# Editing a nanobody against SepF

An arginine, long, positively charged and able to donate several hydrogen bonds, sits on a strand of the target, the cell division protein SepF from unclassified Candidatus Micrarchaeota. The site also includes a helix and nearby loops. The binder is a nanobody.

Target sequence: MGLFESIFGSPRQAVGNLDDAMNSLEDEDVDVVHGPAEYYVKPISLESEGDLTTVQEELQSKNVVLLSVASASRNPTQLKEHLSRLSGFTQSINGDIARISEDKILITPSNMKIAKTSKKA

Starting binder: QVQLVESGGGSVQAGGSLRLSCAASGSTLSDYDVGWFRQAPGKEREGVAALLWLGGTTYYADSVKGRFTVSLDNAKNTVYLQMNSLKPEDTALYYCAARKGLTGYSLGPGDYDYWGQGTQVTVSA

Here is the predicted structure of the unmutated complex.
Amino acid sequence: MGLFESIFGSPRQAVGNLDDAMNSLEDEDVDVVHGPAEYYVKPISLESEGDLTTVQEELQSKNVVLLSVASASRNPTQLKEHLSRLSGFTQSINGDIARISEDKILITPSNMKIAKTSKKA
Amino acid sequence: QVQLVESGGGSVQAGGSLRLSCAASGSTLSDYDVGWFRQAPGKEREGVAALLWLGGTTYYADSVKGRFTVSLDNAKNTVYLQMNSLKPEDTALYYCAARKGLTGYSLGPGDYDYWGQGTQVTVSA
């Protein structure tokens, strides 16, 4: 039954104490394997113009993008140009785009809308 | 760079409706975030609604959500605030404010650069 403590060499004993033995020695690295998903949320940092193409490809694959603009904010004129292009693309596929924090922008693919909140006043 | 002029204020009875207008000149509002703010006597100026450039996102204060609607008419370069089901608590001087898209993040008044002079809304019981 302790199968999901992985085959990677973690010793185990009876059921109730297996996690303690793993944690006490070296096994912070025991992975939880997730099955494949049909769609993903993809974190992407906007570092260069090539990242715009990557974002568009993810949206065309029906994935959600969480875009970091922390680095790009150093050049506000260029950032506005890049986001204008993404906004136009997002509209063309019937997706959505919204700034959700100081440096994070959420972009959704076709037919997925971002629920807007009024609590930031 | 942009000048804002509010209009449409006035007196109405509780339960009534008003539509405020914020006409802009000097720049196209579609490149801007626009916010509506209000200030009652003796109170701090508070945000009421916002229409953000990025994605056309709208925000509303909890006290007005479901009753107020912000919109942009690009052809007239004018932002509207449709106020329905007005309450005496909505009585205030209403301002529109703007900032160029992406030049600020917060929805608070300190992040807006251009302000109109305000239009009075009075809601009687």

All structures and changes in binding are computed, and none has been checked by experiment. Numbering is sequential along each chain, rather than by an antibody scheme. Every edit is to the binder, and each trial is compared with the parent, the best design so far.

## Trial 1: position 59

If serine is put in place of Tyr59 in CDR2, predicted binding falls sharply. The tyrosine rests against target Thr117, whereas the variant has no reliable pose. Serine may be too short to supply that support.

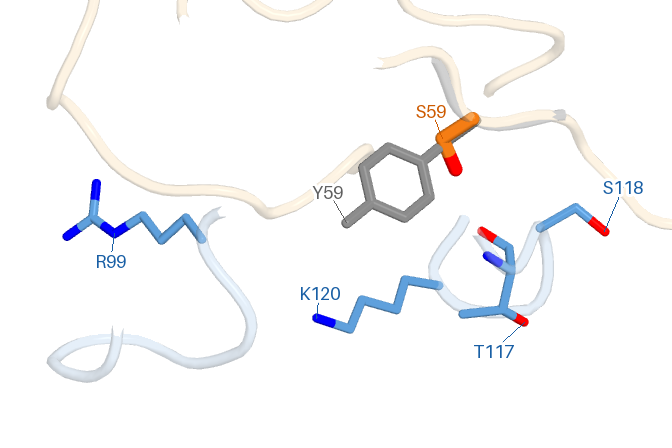
Serine in place of Tyr59, overlaid on the parent's pose near target Thr117 and Ser118, with the old side chain gray, the new one orange and target residues blue. These views use one predicted model apiece and draw its polar contacts as dashes; a bond that most other predictions lack is treated as absent in the text.

## Trial 2: position 102

With tryptophan in place of Leu102 in CDR3, the binder is predicted to hold more tightly than the parent. Leucine lies against the target helix at Leu79, Lys80 and Leu83. Tryptophan meets Pro76 and Lys80 and hydrogen-bonds to the Pro76 backbone, while its own backbone bonds to target Arg99. The indole probably helps by combining a broad face with a hydrogen-bond donor. The edit is carried forward.

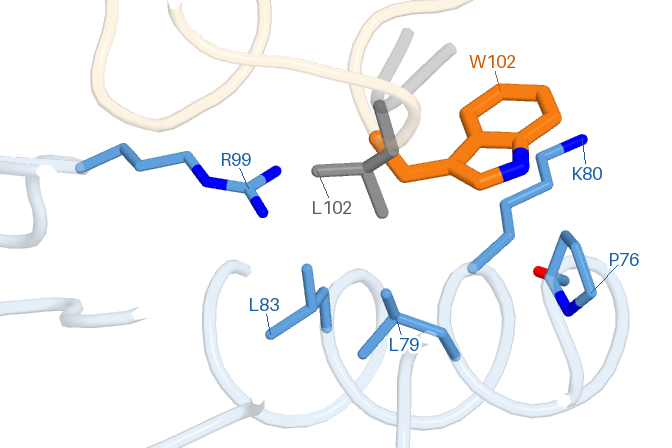
Tryptophan in place of Leu102, with target Pro76, Leu79, Lys80, Leu83 and Arg99.

## Trial 3: positions 103, 105 and 106

The computed verdict on glycine in place of Thr103, tryptophan in place of Tyr105 and threonine in place of Ser106 is improved binding. Thr103 only grazes target Arg99, whereas the glycine backbone hydrogen-bonds to it. Trp105 covers target Arg99 through Glu102, as tyrosine does, but lacks tyrosine's bond to the Ile100 backbone. Position 106 loses its faint contact with Glu102.

The pose also shifts. Binder Leu52 gains target Arg99, Leu54 moves from Arg99 to Leu83, Trp102 leaves Lys80, and Asp31 trades its salt bridge to Lys80 for a backbone hydrogen bond. Glycine may let CDR3 settle closer, but no edit can be credited alone. All three are kept.

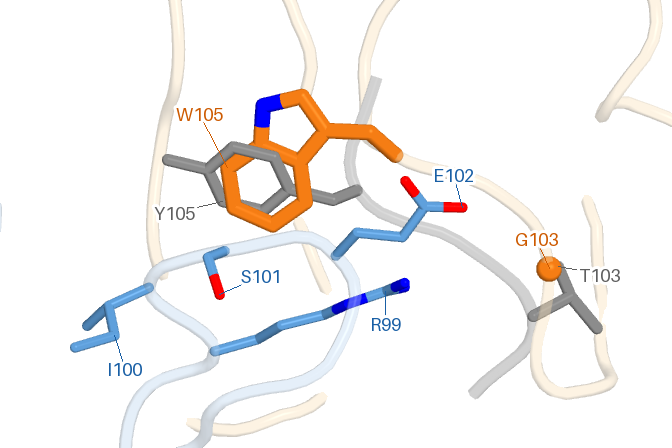
Tryptophan in place of Tyr105 and glycine in place of Thr103, with target Arg99 through Glu102.

## Trial 4: positions 55, 58 and 59

With asparagine in place of Gly55 and phenylalanine in place of both Thr58 and Tyr59, modelled binding comes out far weaker. No dependable pose emerges. In the parent, the Gly55 backbone bonds to target Lys116, Tyr59 bonds to the target Arg99 backbone, and Thr58 has no lasting contact. Crowding at 55 or loss of the tyrosine hydroxyl could be responsible.

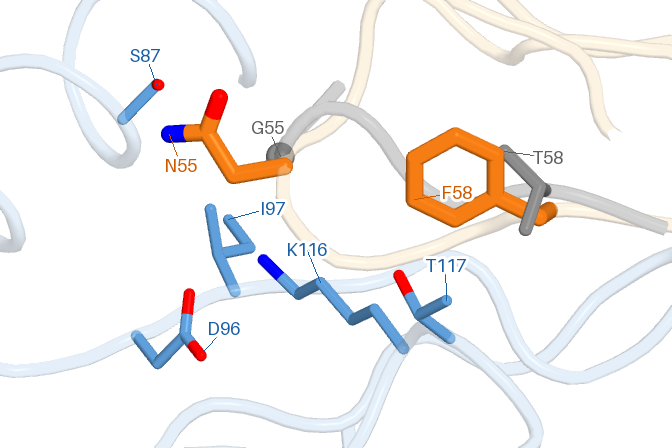
Asparagine in place of Gly55 and phenylalanine in place of Thr58, overlaid on the parent's pose near target Ile97, Lys116 and Thr117.

## Trial 5: positions 52 and 101

If tyrosine is put in place of Leu52 and aspartate in place of Gly101, binding is expected to rise. Tyrosine, like leucine, lies against target Arg99. Gly101 has no stable contact, but aspartate touches target Pro76 and Thr77 and hydrogen-bonds to the latter.

Binder Leu54 gains target Ala98, and Leu54 and Thr57 bond to the target Arg99 backbone, while Tyr59 and Gly104 lose their bonds to that residue. The added hold on the helix and the tighter strand pairing may both contribute. Both edits enter the parent.

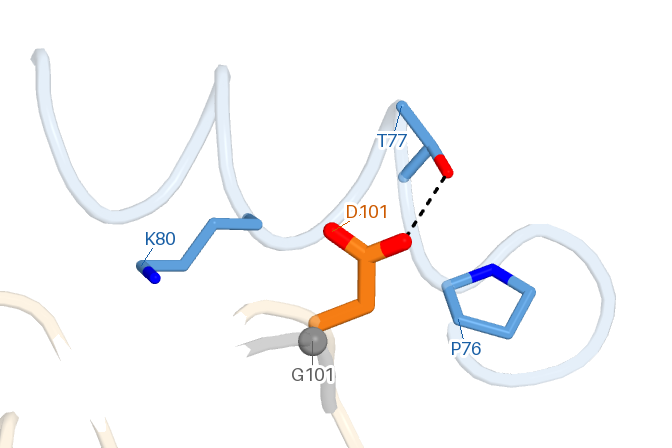
Aspartate in place of Gly101, with target Pro76, Thr77 and Lys80.

## Trial 6: positions 54 and 55

After methionine is put in place of Leu54 and alanine in place of Gly55, the predicted hold is much looser than the parent's. The model cannot place this variant confidently. Leu54 nestles among target Leu83, Ile97, Ala98 and Ile105, with Gly55 bonded to Lys116. Both replacements are nonpolar, which suggests that this turn depends on shape as well as hydrophobicity.

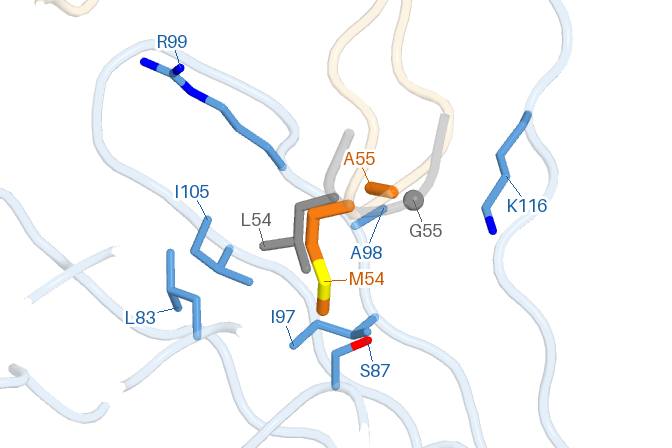
Methionine in place of Leu54 and alanine in place of Gly55, overlaid on the parent's pose near target Leu83, Ile97, Ile105 and Lys116.

## Trial 7: position 102

The predicted verdict on leucine in place of Trp102 is greatly reduced binding. In this parent, tryptophan spans target Val69, Ser73, Pro76, Leu79, Leu83, Arg99 and Ile105. Leucine retains only Leu83 and Arg99, apparently leaving much of the pocket between helix and strands unfilled.

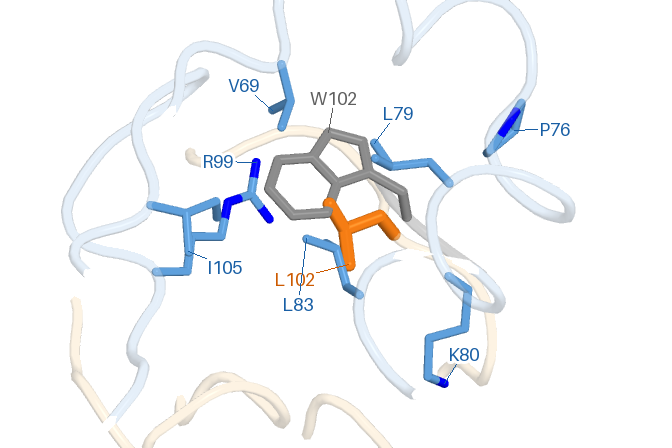
Leucine in place of Trp102, with target Val69, Pro76, Leu79, Leu83, Arg99 and Ile105.

## Trial 8: positions 33 and 52

With glutamate in place of Asp33 in CDR1 and isoleucine in place of Tyr52, computed binding comes out far below the parent's. Asp33 brushes target Arg99 and Tyr52 leans on it, but the variant has no trustworthy pose. A longer acid or a β-branched side chain may fit poorly here, though these contacts do not establish the cause.

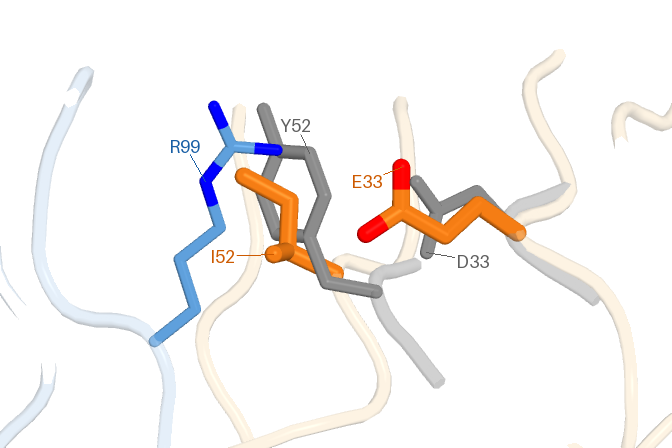
Isoleucine in place of Tyr52 and glutamate in place of Asp33, overlaid on the parent's pose beside target Arg99.

## Trial 9: positions 54 and 103

If serine is put in place of Leu54 and leucine in place of Gly103, modelled binding drops steeply. The pose becomes uncertain. Serine probably cannot cover leucine's hydrophobic patch, and bulk at 103 may disturb the backbone bond to target Arg99.

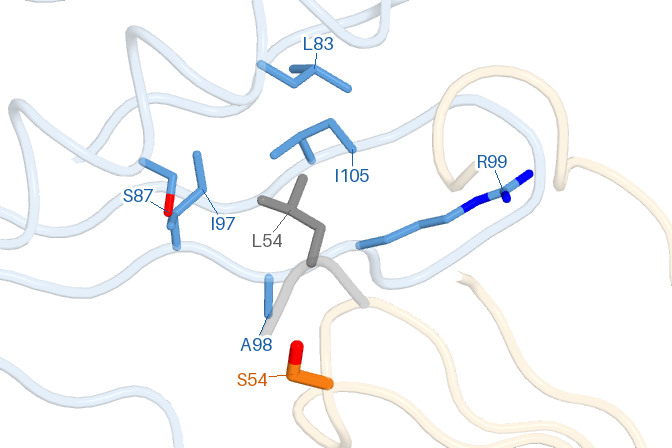
Serine in place of Leu54, overlaid on the parent's pose near target Leu83, Ile97, Ala98 and Ile105.

## Trial 10: positions 52, 53 and 102

With glutamate in place of Tyr52, tyrosine in place of Trp53 and histidine in place of Trp102, the binder is expected to hold far more loosely. No convincing pose remains. The edits shrink the rings that cover target Arg99, the helix surface and the pocket, removing the first altogether. Any attraction between glutamate and the arginine seems insufficient to compensate.

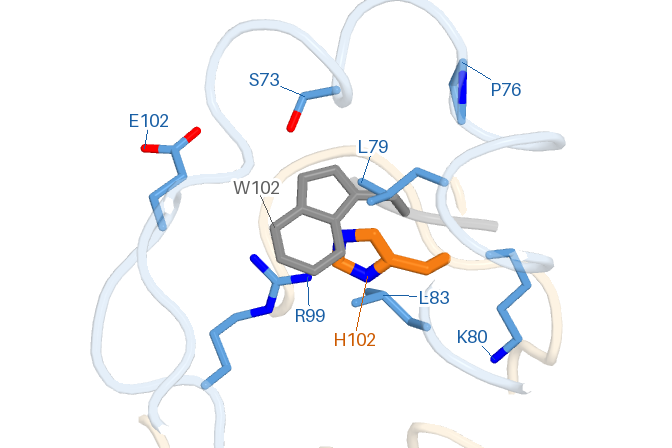
Histidine in place of Trp102, with target Pro76, Leu79, Leu83 and Arg99.

## Trial 11: position 53

The computed verdict on phenylalanine in place of Trp53 is much weaker binding. Tryptophan lies across target Lys80, Leu83 and Ser84, while phenylalanine reaches only Lys80. This isolated edit suggests that the helix needs the reach of the larger ring system.

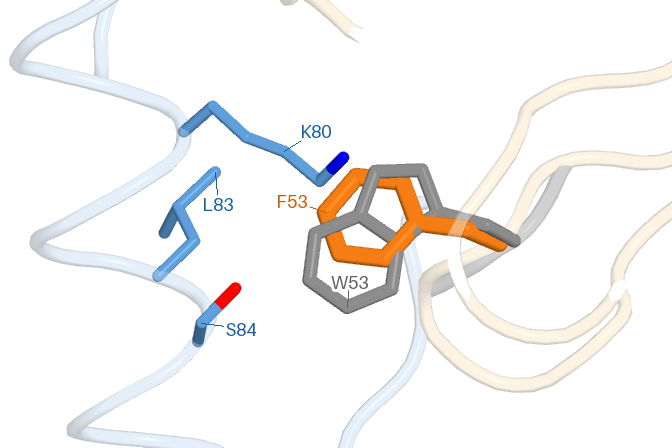
Phenylalanine in place of Trp53, with target Lys80, Leu83 and Ser84.

## Trial 12: positions 52 and 55

With glutamine in place of Tyr52 and isoleucine in place of Gly55, predicted binding comes out far weaker. The variant finds no settled pose. Glutamine lacks a ring to lay against target Arg99, and isoleucine may crowd the turn beside target Lys116.

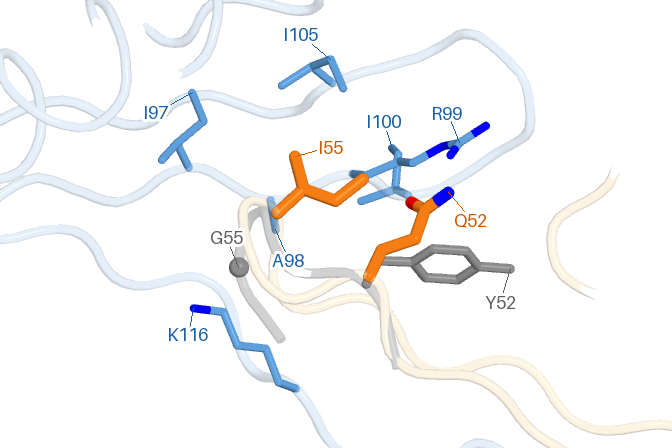
Isoleucine in place of Gly55 and glutamine in place of Tyr52, overlaid on the parent's pose near target Arg99 and Lys116.

## Trial 13: positions 54 and 58

If threonine is put in place of Leu54 and valine in place of Thr58, expected binding falls a long way. No pose is reliable. Since Thr58 makes no persistent contact, the likelier cause is a shorter, more polar residue facing target Ile97 and Ile105.

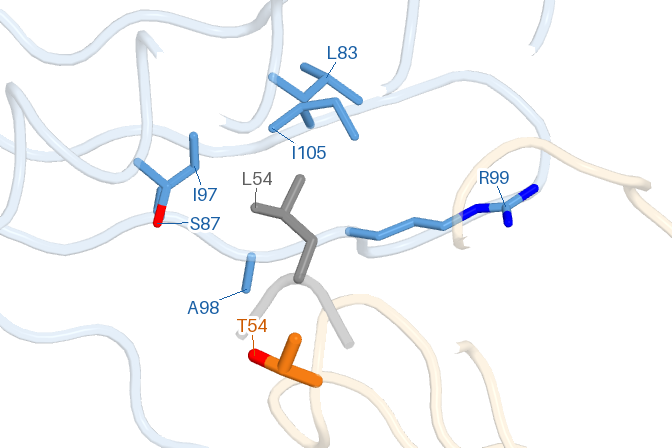
Threonine in place of Leu54, overlaid on the parent's pose near target Leu83, Ile97, Ala98 and Ile105.

## Trial 14: positions 58, 100 and 105

With valine in place of Thr58, tryptophan in place of Lys100 and threonine in place of Trp105, the modelled hold is much looser than the parent's. Valine gains target Ser118, and Trp100 keeps the backbone bond to target Lys80 while also resting against it. Thr105, however, only skims Glu102, where tryptophan covers target Arg99 through Glu102. Binder Trp53, Leu54 and Asp101 lose Ser84, Ala98 and Thr77, respectively. These losses appear to outweigh the gains.

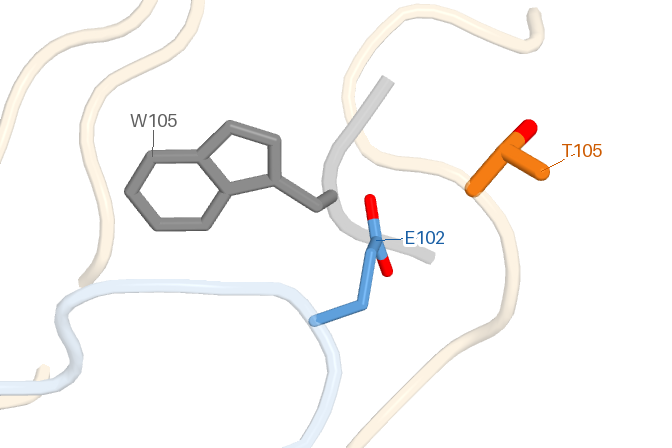
Threonine in place of Trp105 beside target Glu102, with the parent overlaid on the new pose.

## Trial 15: positions 54, 100 and 105

The predicted verdict on alanine in place of Leu54, glutamate in place of Lys100 and lysine in place of Trp105 is sharply reduced binding. The pose is unresolved. The new charges could complement target Lys80 and Glu102, but probably cannot replace the nonpolar surface lost at 54 and 105.

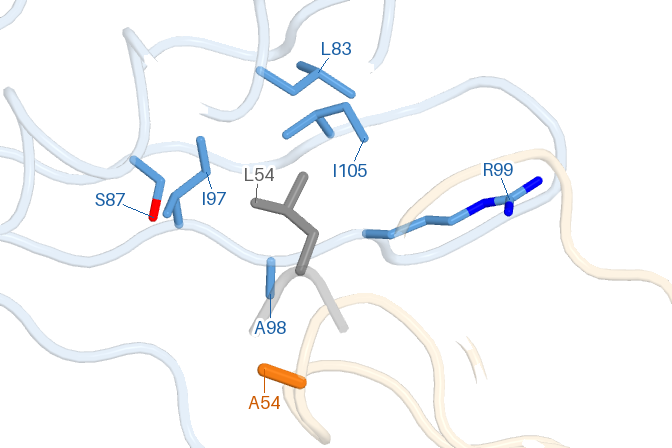
Alanine in place of Leu54, overlaid on the parent's pose near target Leu83, Ile97, Ala98 and Ile105.

## What the target asks of a binder

The best design comes from trial 5 and carries Tyr52, Asp101, Trp102, Gly103, Trp105 and Thr106. It is predicted to bind far better than the starting nanobody, with a confidently modelled interface.

Final binder: QVQLVESGGGSVQAGGSLRLSCAASGSTLSDYDVGWFRQAPGKEREGVAALYWLGGTTYYADSVKGRFTVSLDNAKNTVYLQMNSLKPEDTALYYCAARKDWGGWTLGPGDYDYWGQGTQVTVSA

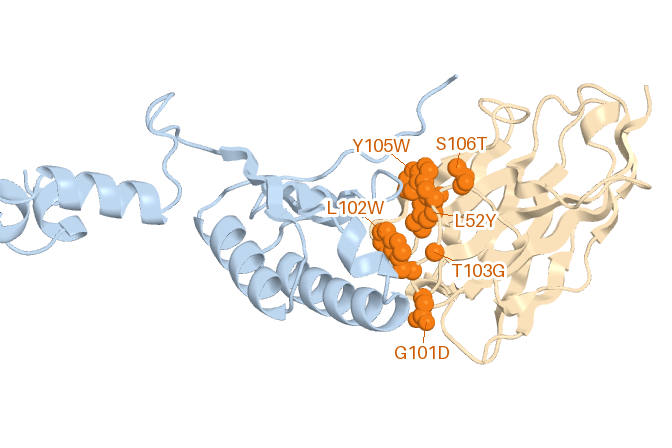
The final complex, with the target pale blue, the binder pale orange and side chains that differ from the start as orange spheres.

The predictions favor tryptophan at binder position 102, filling the pocket between helix and strands, and at 53, lying across the helix. Single edits support both. They also favor enclosing target Arg99 with Tyr52 and Trp105 and with hydrogen bonds from Leu54, Thr57 and Gly103.

Evidence from combined edits points to leucine at 54 for the hydrophobic patch, glycine at 55 and 103, and a short hydrogen-bond acceptor at 101 for target Thr77. The predictions discourage shrinking the tryptophans, adding bulk at those glycines, trading nonpolar packing for charge and, at least in the starting design, shortening Tyr59 to serine.